Biochemist: The target is glutaredoxin from Aeromonadaceae: MSLPAVSDLNRLSLYMRPSCPYCVRVADFCGQAEIALENRNIAEGIHLEALMTGGGKRQVPCLQIIDDQGQSHWLYESLDIIGYLKQQFAI

The starting antibody Fv is: VH: QVQLVQSGAEVKKPGASVKVSCKASGYTYTLYSVNWMRQAPGQGLEWMGWIRAFADRITYADKFQGRVTFTLDTSISTAYMELSRLRSDDTAVYYCAREASSYNPEDSDKWGQGTLVTVSS VL: DVVMTQSPLSLPVTLGQPASISCRSSQSKKKKLKIKDLHWYLQKPGQSPQLLIYLISYRAWGVPDRFSGSGSGTDFTLKISRVEAEDVGVYYCMQDLEVPYTFGQGTKLEIK

Structure prediction before any mutation:
Amino acid sequence: MSLPAVSDLNRLSLYMRPSCPYCVRVADFCGQAEIALENRNIAEGIHLEALMTGGGKRQVPCLQIIDDQGQSHWLYESLDIIGYLKQQFAI
Amino acid sequence: QVQLVQSGAEVKKPGASVKVSCKASGYTYTLYSVNWMRQAPGQGLEWMGWIRAFADRITYADKFQGRVTFTLDTSISTAYMELSRLRSDDTAVYYCAREASSYNPEDSDKWGQGTLVTVSS
Amino acid sequence: DVVMTQSPLSLPVTLGQPASISCRSSQSKKKKLKIKDLHWYLQKPGQSPQLLIYLISYRAWGVPDRFSGSGSGTDFTLKISRVEAEDVGVYYCMQDLEVPYTFGQGTKLEIK
Repeated sequence: MSLPAVSDLNRLSLYMRPSCPYCVRVADFCGQAEIALENRNIAEGIHLEALMTGGGKRQVPCLQIIDDQGQSHWLYESLDIIGYLKQQFAI
Repeated sequence: QVQLVQSGAEVKKPGASVKVSCKASGYTYTLYSVNWMRQAPGQGLEWMGWIRAFADRITYADKFQGRVTFTLDTSISTAYMELSRLRSDDTAVYYCAREASSYNPEDSDKWGQGTLVTVSS
Repeated sequence: DVVMTQSPLSLPVTLGQPASISCRSSQSKKKKLKIKDLHWYLQKPGQSPQLLIYLISYRAWGVPDRFSGSGSGTDFTLKISRVEAEDVGVYYCMQDLEVPYTFGQGTKLEIK
């Protein structure tokens, strides 16, 4: 299964915890690249529930990617997330 | 839950090639990136390079440049490493590994079981 | 290439006693290291390496709290507060700050 291509930050949300070192890795990259992702802290129950229902595991960071049809795709692993963002935004 | 399962041991003659497979198995999991390492008998670990689906696609460690090829088929969650023009000092256990993830790294830091490649004349 | 130098290479330890393993990087100090890019692996006899400590000081899932990592700059330490029989194996530090990724030579921990 391939991930959708997106060019619009409105289609992307990062499920995270502020204290997670791999979440910080993604945030640092986004800061350097001037990418302002919507952050969804899983300390909030609604975000944890969405992550568990959609992604299937309680693991952060995880990028939610909404395709043209409104369907969500869930990408785990900080370096895969960074690689995806580099690809989508030509960095 | 996610396991990296490698192909079986190989015995090769000098000058031949070997292709090792590494398949991610497990529940709703797609393999997007892999590092390859090797370990000669009784020796330490040596990084060979990576392959990634999105950016920074392929990097080979200099000593393997020109002899190693990585491929990745995300549709079947399988990575391959092919090493050509084998020499006796290529005898080693070859490992694939996913790069570590963070909070719940239960399978993200798991290495494959290893594939012994023996090169003997 | 960044060279990772471990000390000691052989570490016989009495059960229940502490152990300490050093890892030193040849990396230039001009880059500020924040808690990143240095990891510890344990290879138990007959097994694949397994992640023990990541990003200098964070324990991987299921790793007991008797393991701790510390360090900064070019000097890093893995400590085991009380060695148990299951801790036997070869410990490697590894850096992924720069290509090529490099491992230390390994420290063989044995119960004496």

Structural biologist: All structures and binding effects here are predicted from modelled interfaces, not measured.

Biochemist: Numbering each chain sequentially, what does heavy-chain N104V do?

Structural biologist: By the model, this mutant is far less likely to bind. Asn104 in CDR-H3 rests against target Gln59, and valine leaves no reliable pose. A branched, nonpolar side chain may suit that polar neighbour poorly.

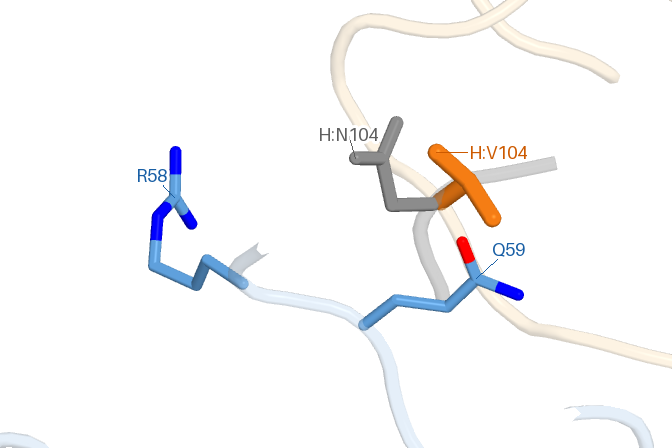
Heavy-chain N104V, with the old side chain gray, the new one orange, and target Arg58 and Gln59 blue. In every panel, a dashed line is a polar contact in that particular model; the text goes by what most predictions agree on, which may be fewer bonds.

Biochemist: And heavy-chain A100H?

Structural biologist: Binding is predicted to be less likely. Ala100 in CDR-H3 only grazes target Tyr22 and Arg25. With histidine the placement becomes uncertain, perhaps because the ring lacks room.

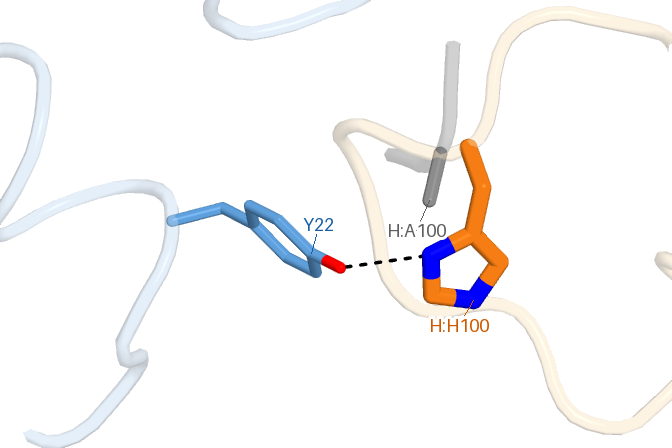
Heavy-chain A100H beside target Tyr22.

Biochemist: What about heavy-chain Y103D?

Structural biologist: The model finds it more likely to bind, so it becomes the template. This CDR-H3 position keeps its backbone hydrogen bond to target Val60, while aspartate adds a salt bridge to target Arg17. That charge pairing plausibly explains the gain.

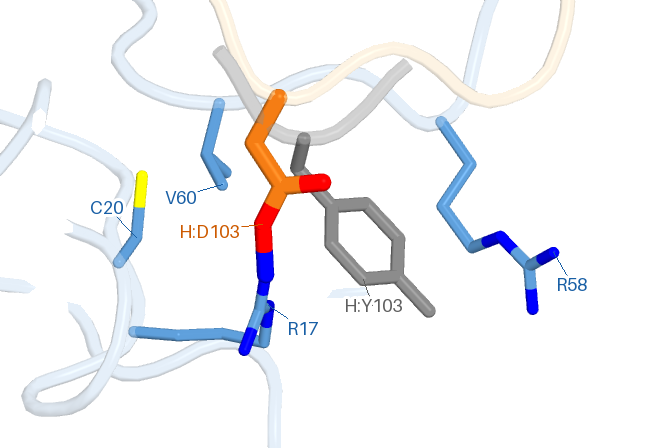
Heavy-chain Y103D with target Arg17 and Val60.

Biochemist: How does heavy-chain E99D fare?

Structural biologist: It is far less likely to bind, by the model. Glu99 in CDR-H3 lies against target Leu79, whereas aspartate yields no dependable complex. The charge is unchanged, which suggests that glutamate's extra reach matters.

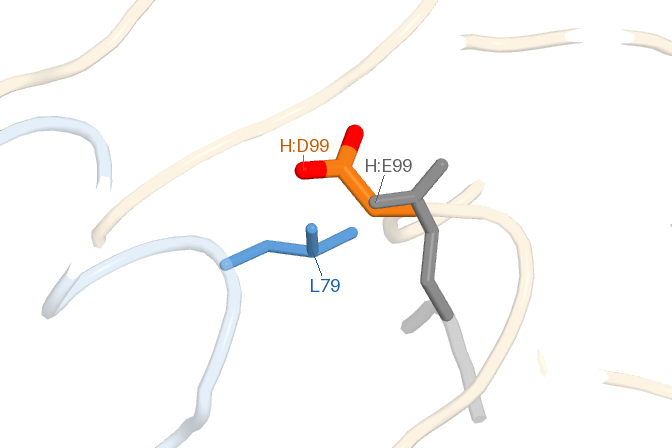
Heavy-chain E99D near target Leu79.

Biochemist: What happens with heavy-chain R98Y?

Structural biologist: Predicted binding becomes much less likely. Arg98 in CDR-H3 presses against target Glu77 and forms a salt bridge with it. Neutral tyrosine cannot supply that pairing, which may be why no convincing pose emerges.

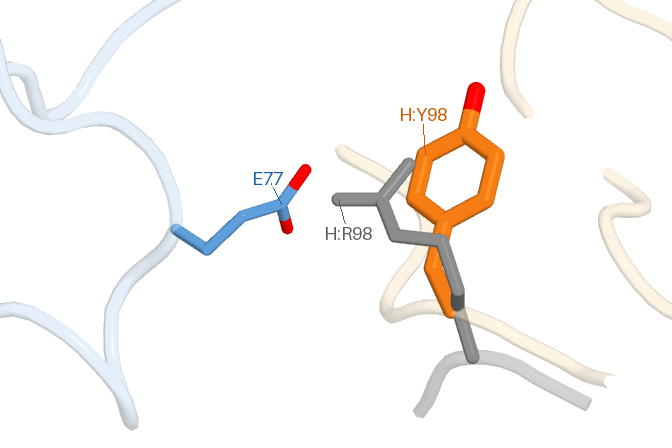
Heavy-chain R98Y beside target Glu77.

Biochemist: And heavy-chain S33I?

Structural biologist: The model makes binding far less likely. Ser33 in CDR-H1 hydrogen-bonds to target Asp80. Isoleucine removes the hydroxyl and adds nonpolar bulk near a charge, and either could explain the mutant's uncertain placement.

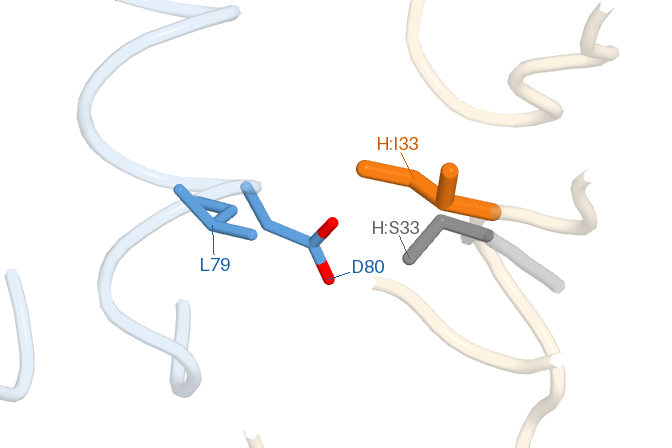
Heavy-chain S33I with target Leu79 and Asp80.

Biochemist: What does heavy-chain D103M do?

Structural biologist: It is predicted to be less likely to bind than the template. Methionine touches target Arg17 and Val60, but loses aspartate's salt bridge to the first and backbone hydrogen bond to the second. Packing alone seems a poor substitute.

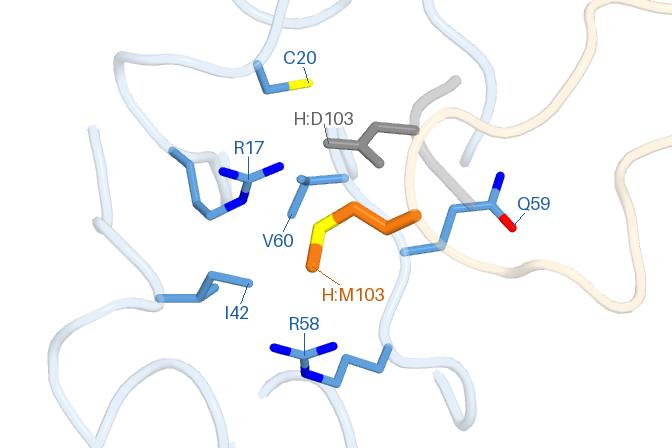
Heavy-chain D103M among target Arg17, Cys20 and Val60.

Biochemist: How about light-chain H39A?

Structural biologist: This mutant is far less likely to bind in the model, and has no trustworthy pose. His39 in CDR-L1 only brushes target Tyr22 in the template, so its contacts do not explain so large an effect.

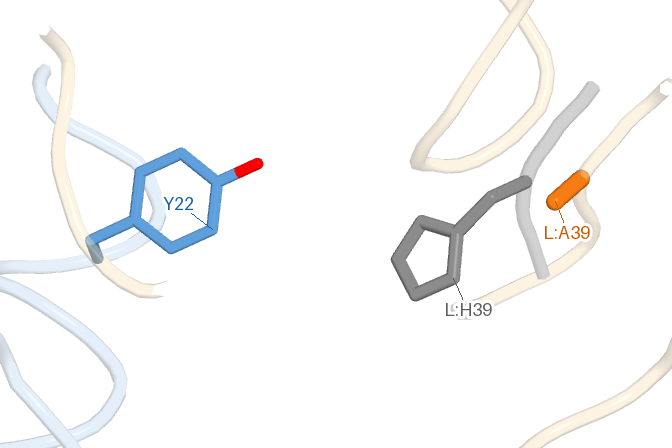
Light-chain H39A near target Tyr22.

Biochemist: And light-chain L55N?

Structural biologist: Binding is computed to be much less likely. Leu55 in CDR-L2 sits against the rings of target Pro21 and Tyr22. Asparagine gives no reliable arrangement, probably because a polar amide matches that hydrophobic patch badly.

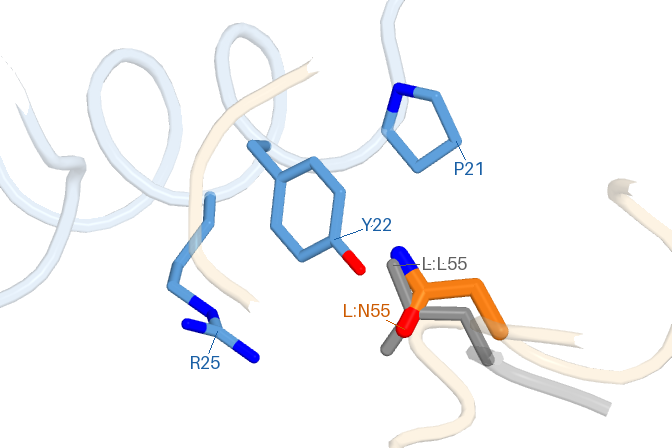
Light-chain L55N with target Pro21, Tyr22 and Arg25.

Biochemist: What comes of heavy-chain A55I?

Structural biologist: By the model it is more likely to bind, and the edit joins Y103D in the template. Ala55 in CDR-H2 touches target Gly83 and Lys86; isoleucine meets Gly83 and Tyr84 on that helix and makes a backbone hydrogen bond to target Gln87.

The pose also shifts. Heavy-chain Arg52 gains contact with target Leu79 and a salt bridge to target Asp80, and light-chain Lys36 pairs with target Asp28. Heavy-chain Tyr32 leaves target Leu75 and Asp80, and heavy-chain Phe54 leaves target Leu3. The benefit may reflect both the larger hydrophobic side chain and this rearrangement.

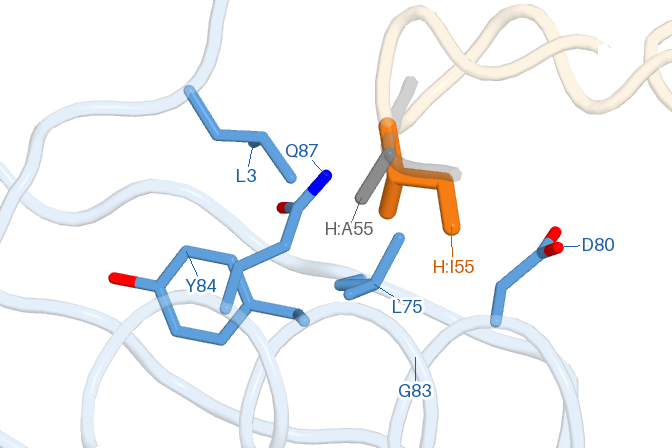
Heavy-chain A55I near target Gly83, Tyr84 and Gln87, with the old binder laid onto the new pose.

Biochemist: What about heavy-chain S102V?

Structural biologist: The model rates it less likely to bind. Ser102 in CDR-H3 contacts and hydrogen-bonds to target Gln59, while valine merely skims target Tyr22. Neighbouring heavy-chain Ser101 also loses its hydrogen bonds to target Ser78, suggesting that the loop is disturbed.

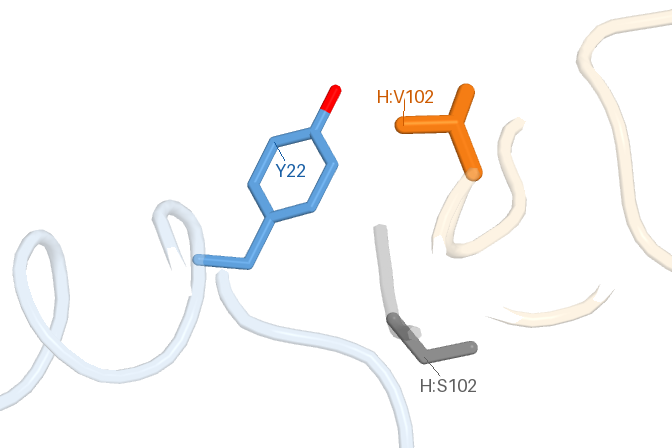
Heavy-chain S102V near target Tyr22, with the old binder overlaid on the new pose.

Biochemist: And heavy-chain S102W?

Structural biologist: That makes binding far less likely, by the model. Tryptophan trades the bond to target Gln59 for packing against target Arg17, Cys20, Pro21 and Val60, and heavy-chain Phe54 gains contact with target Asp80. However, hydrogen bonds from heavy-chain Ala100 and Ser101 to target Tyr22 and Ser78, respectively, disappear. Both replacements suggest that small, polar serine helps seat the loop.

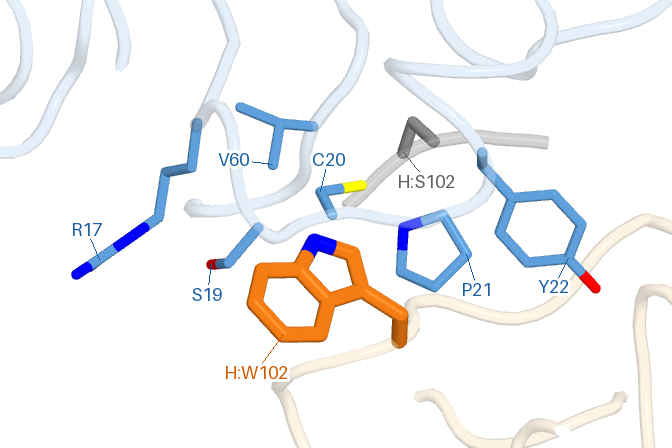
Heavy-chain S102W near target Arg17, Cys20, Pro21 and Val60, with the old binder overlaid on the new pose.

Biochemist: How does heavy-chain F54R fare?

Structural biologist: It is predicted to be more likely to bind, and is carried into the template. Phe54 in CDR-H2 touches target Met1 and Leu75. Arginine lies along target Leu75, Glu77 and Asp80, forming a salt bridge with Asp80, while heavy-chain Ile55 also reaches target Leu75. Matching this acidic patch apparently outweighs the nearby positive charge of target Lys57.

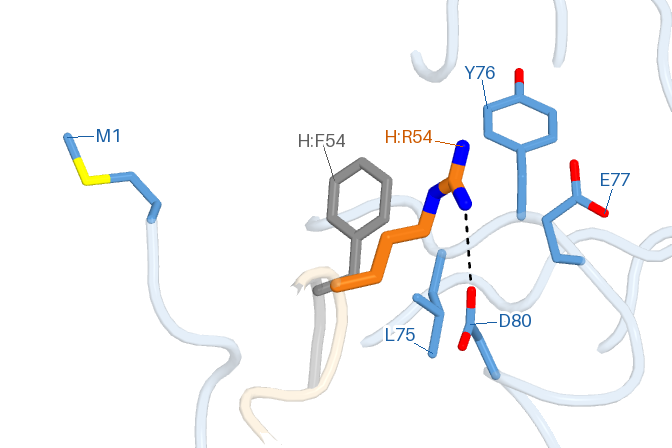
Heavy-chain F54R with target Leu75, Glu77 and Asp80.

Biochemist: What does heavy-chain R52Y do?

Structural biologist: Binding becomes far less likely in the model. Arg52 in CDR-H2 leans on target Leu79 and pairs with target Asp80. Tyrosine produces no credible pose, plausibly because it cannot make that salt bridge.

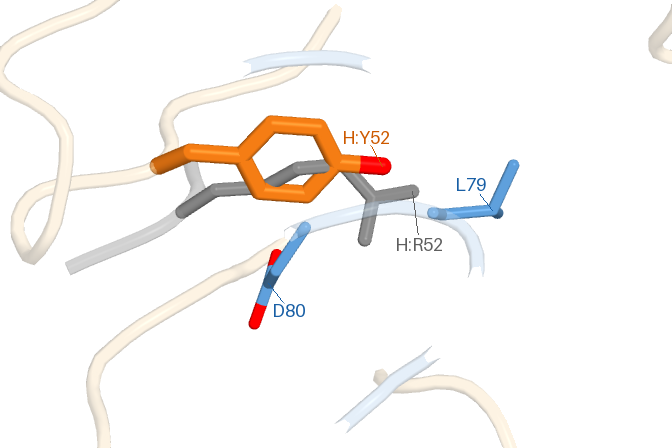
Heavy-chain R52Y beside target Leu79 and Asp80.

Biochemist: And light-chain K36R?

Structural biologist: It is about as likely to bind, by the model, so the template keeps lysine. Either side chain at this CDR-L1 position contacts target Asp28 and forms a salt bridge with it, so the shared charge seems to be what counts.

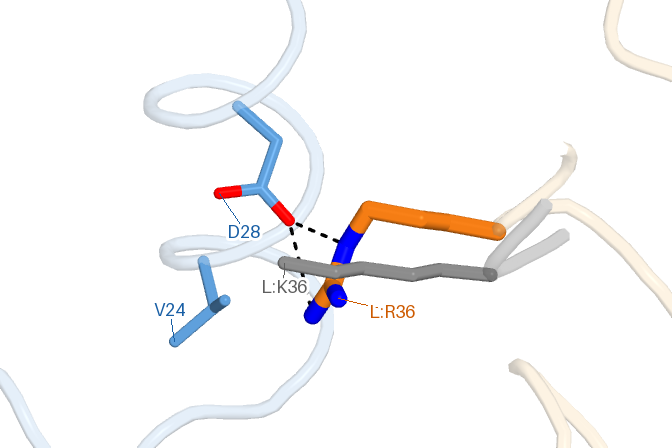
Light-chain K36R near target Val24 and Asp28.

Biochemist: What about heavy-chain R52L?

Structural biologist: The model finds it far less likely to bind. Leucine gives up arginine's salt bridge and its contact with target Leu79, and scarcely reaches target Asp80. Heavy-chain Arg54 and Ile55 lose their hold on that aspartate too, although heavy-chain Asp56 gains a hydrogen bond to target Ser2. As with tyrosine, an uncharged side chain appears inadequate here.

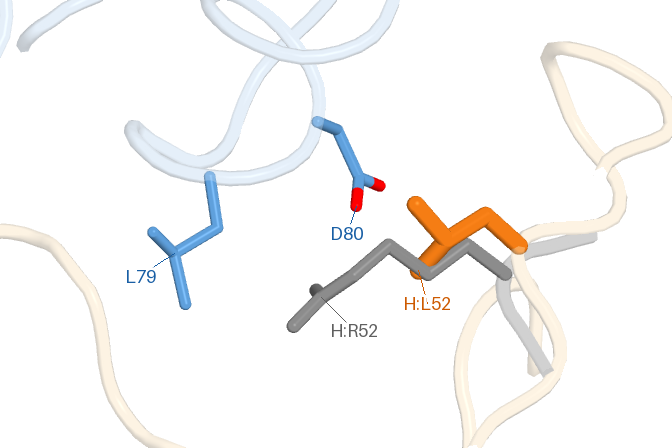
Heavy-chain R52L with target Leu79 and Asp80.

Biochemist: Which design ranks best overall?

Structural biologist: The one carrying heavy-chain F54R/A55I/Y103D, which is predicted to be far more likely to bind than the start: VH: QVQLVQSGAEVKKPGASVKVSCKASGYTYTLYSVNWMRQAPGQGLEWMGWIRARIDRITYADKFQGRVTFTLDTSISTAYMELSRLRSDDTAVYYCAREASSDNPEDSDKWGQGTLVTVSS VL: DVVMTQSPLSLPVTLGQPASISCRSSQSKKKKLKIKDLHWYLQKPGQSPQLLIYLISYRAWGVPDRFSGSGSGTDFTLKISRVEAEDVGVYYCMQDLEVPYTFGQGTKLEIK

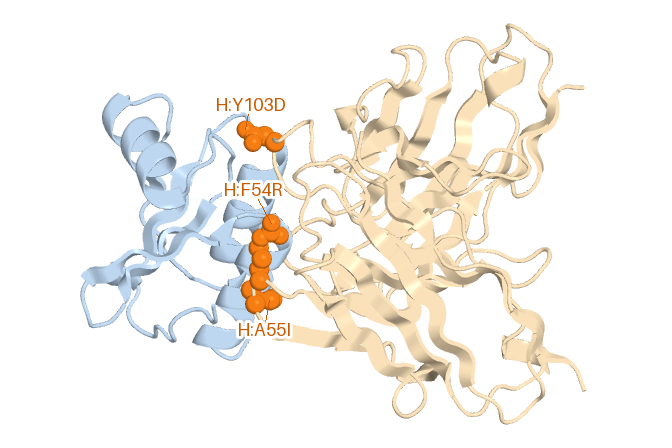
The final complex, with the target pale blue, the binder pale orange and the side chains that differ from the start as orange spheres.

Biochemist: So what does this target want from a binder?

Structural biologist: The predictions favor arginines at heavy-chain 52, 54 and 98, facing target Asp80 and Glu77. They also favor hydrophobic packing, with heavy-chain Ile55 against target Leu75, Gly83 and Tyr84, and light-chain Leu55 against target Pro21 and Tyr22. Either lysine or arginine serves at light-chain 36, opposite target Asp28.

In heavy-chain CDR-H3, they favor Glu99 for its reach, small Ala100, and polar Ser101, Ser102 and Asn104 near target Ser78 and Gln59. Aspartate is preferred at heavy-chain 103, though in the final model it bonds to the backbone of target Val60 without the earlier salt bridge to target Arg17.

They argue against removing the charge at heavy-chain 52 or 98, adding bulk at heavy-chain 33, 100 or 102, placing valine at heavy-chain 104, making light-chain 55 polar, or trimming light-chain His39, which hydrogen-bonds to target Arg25 in the final model.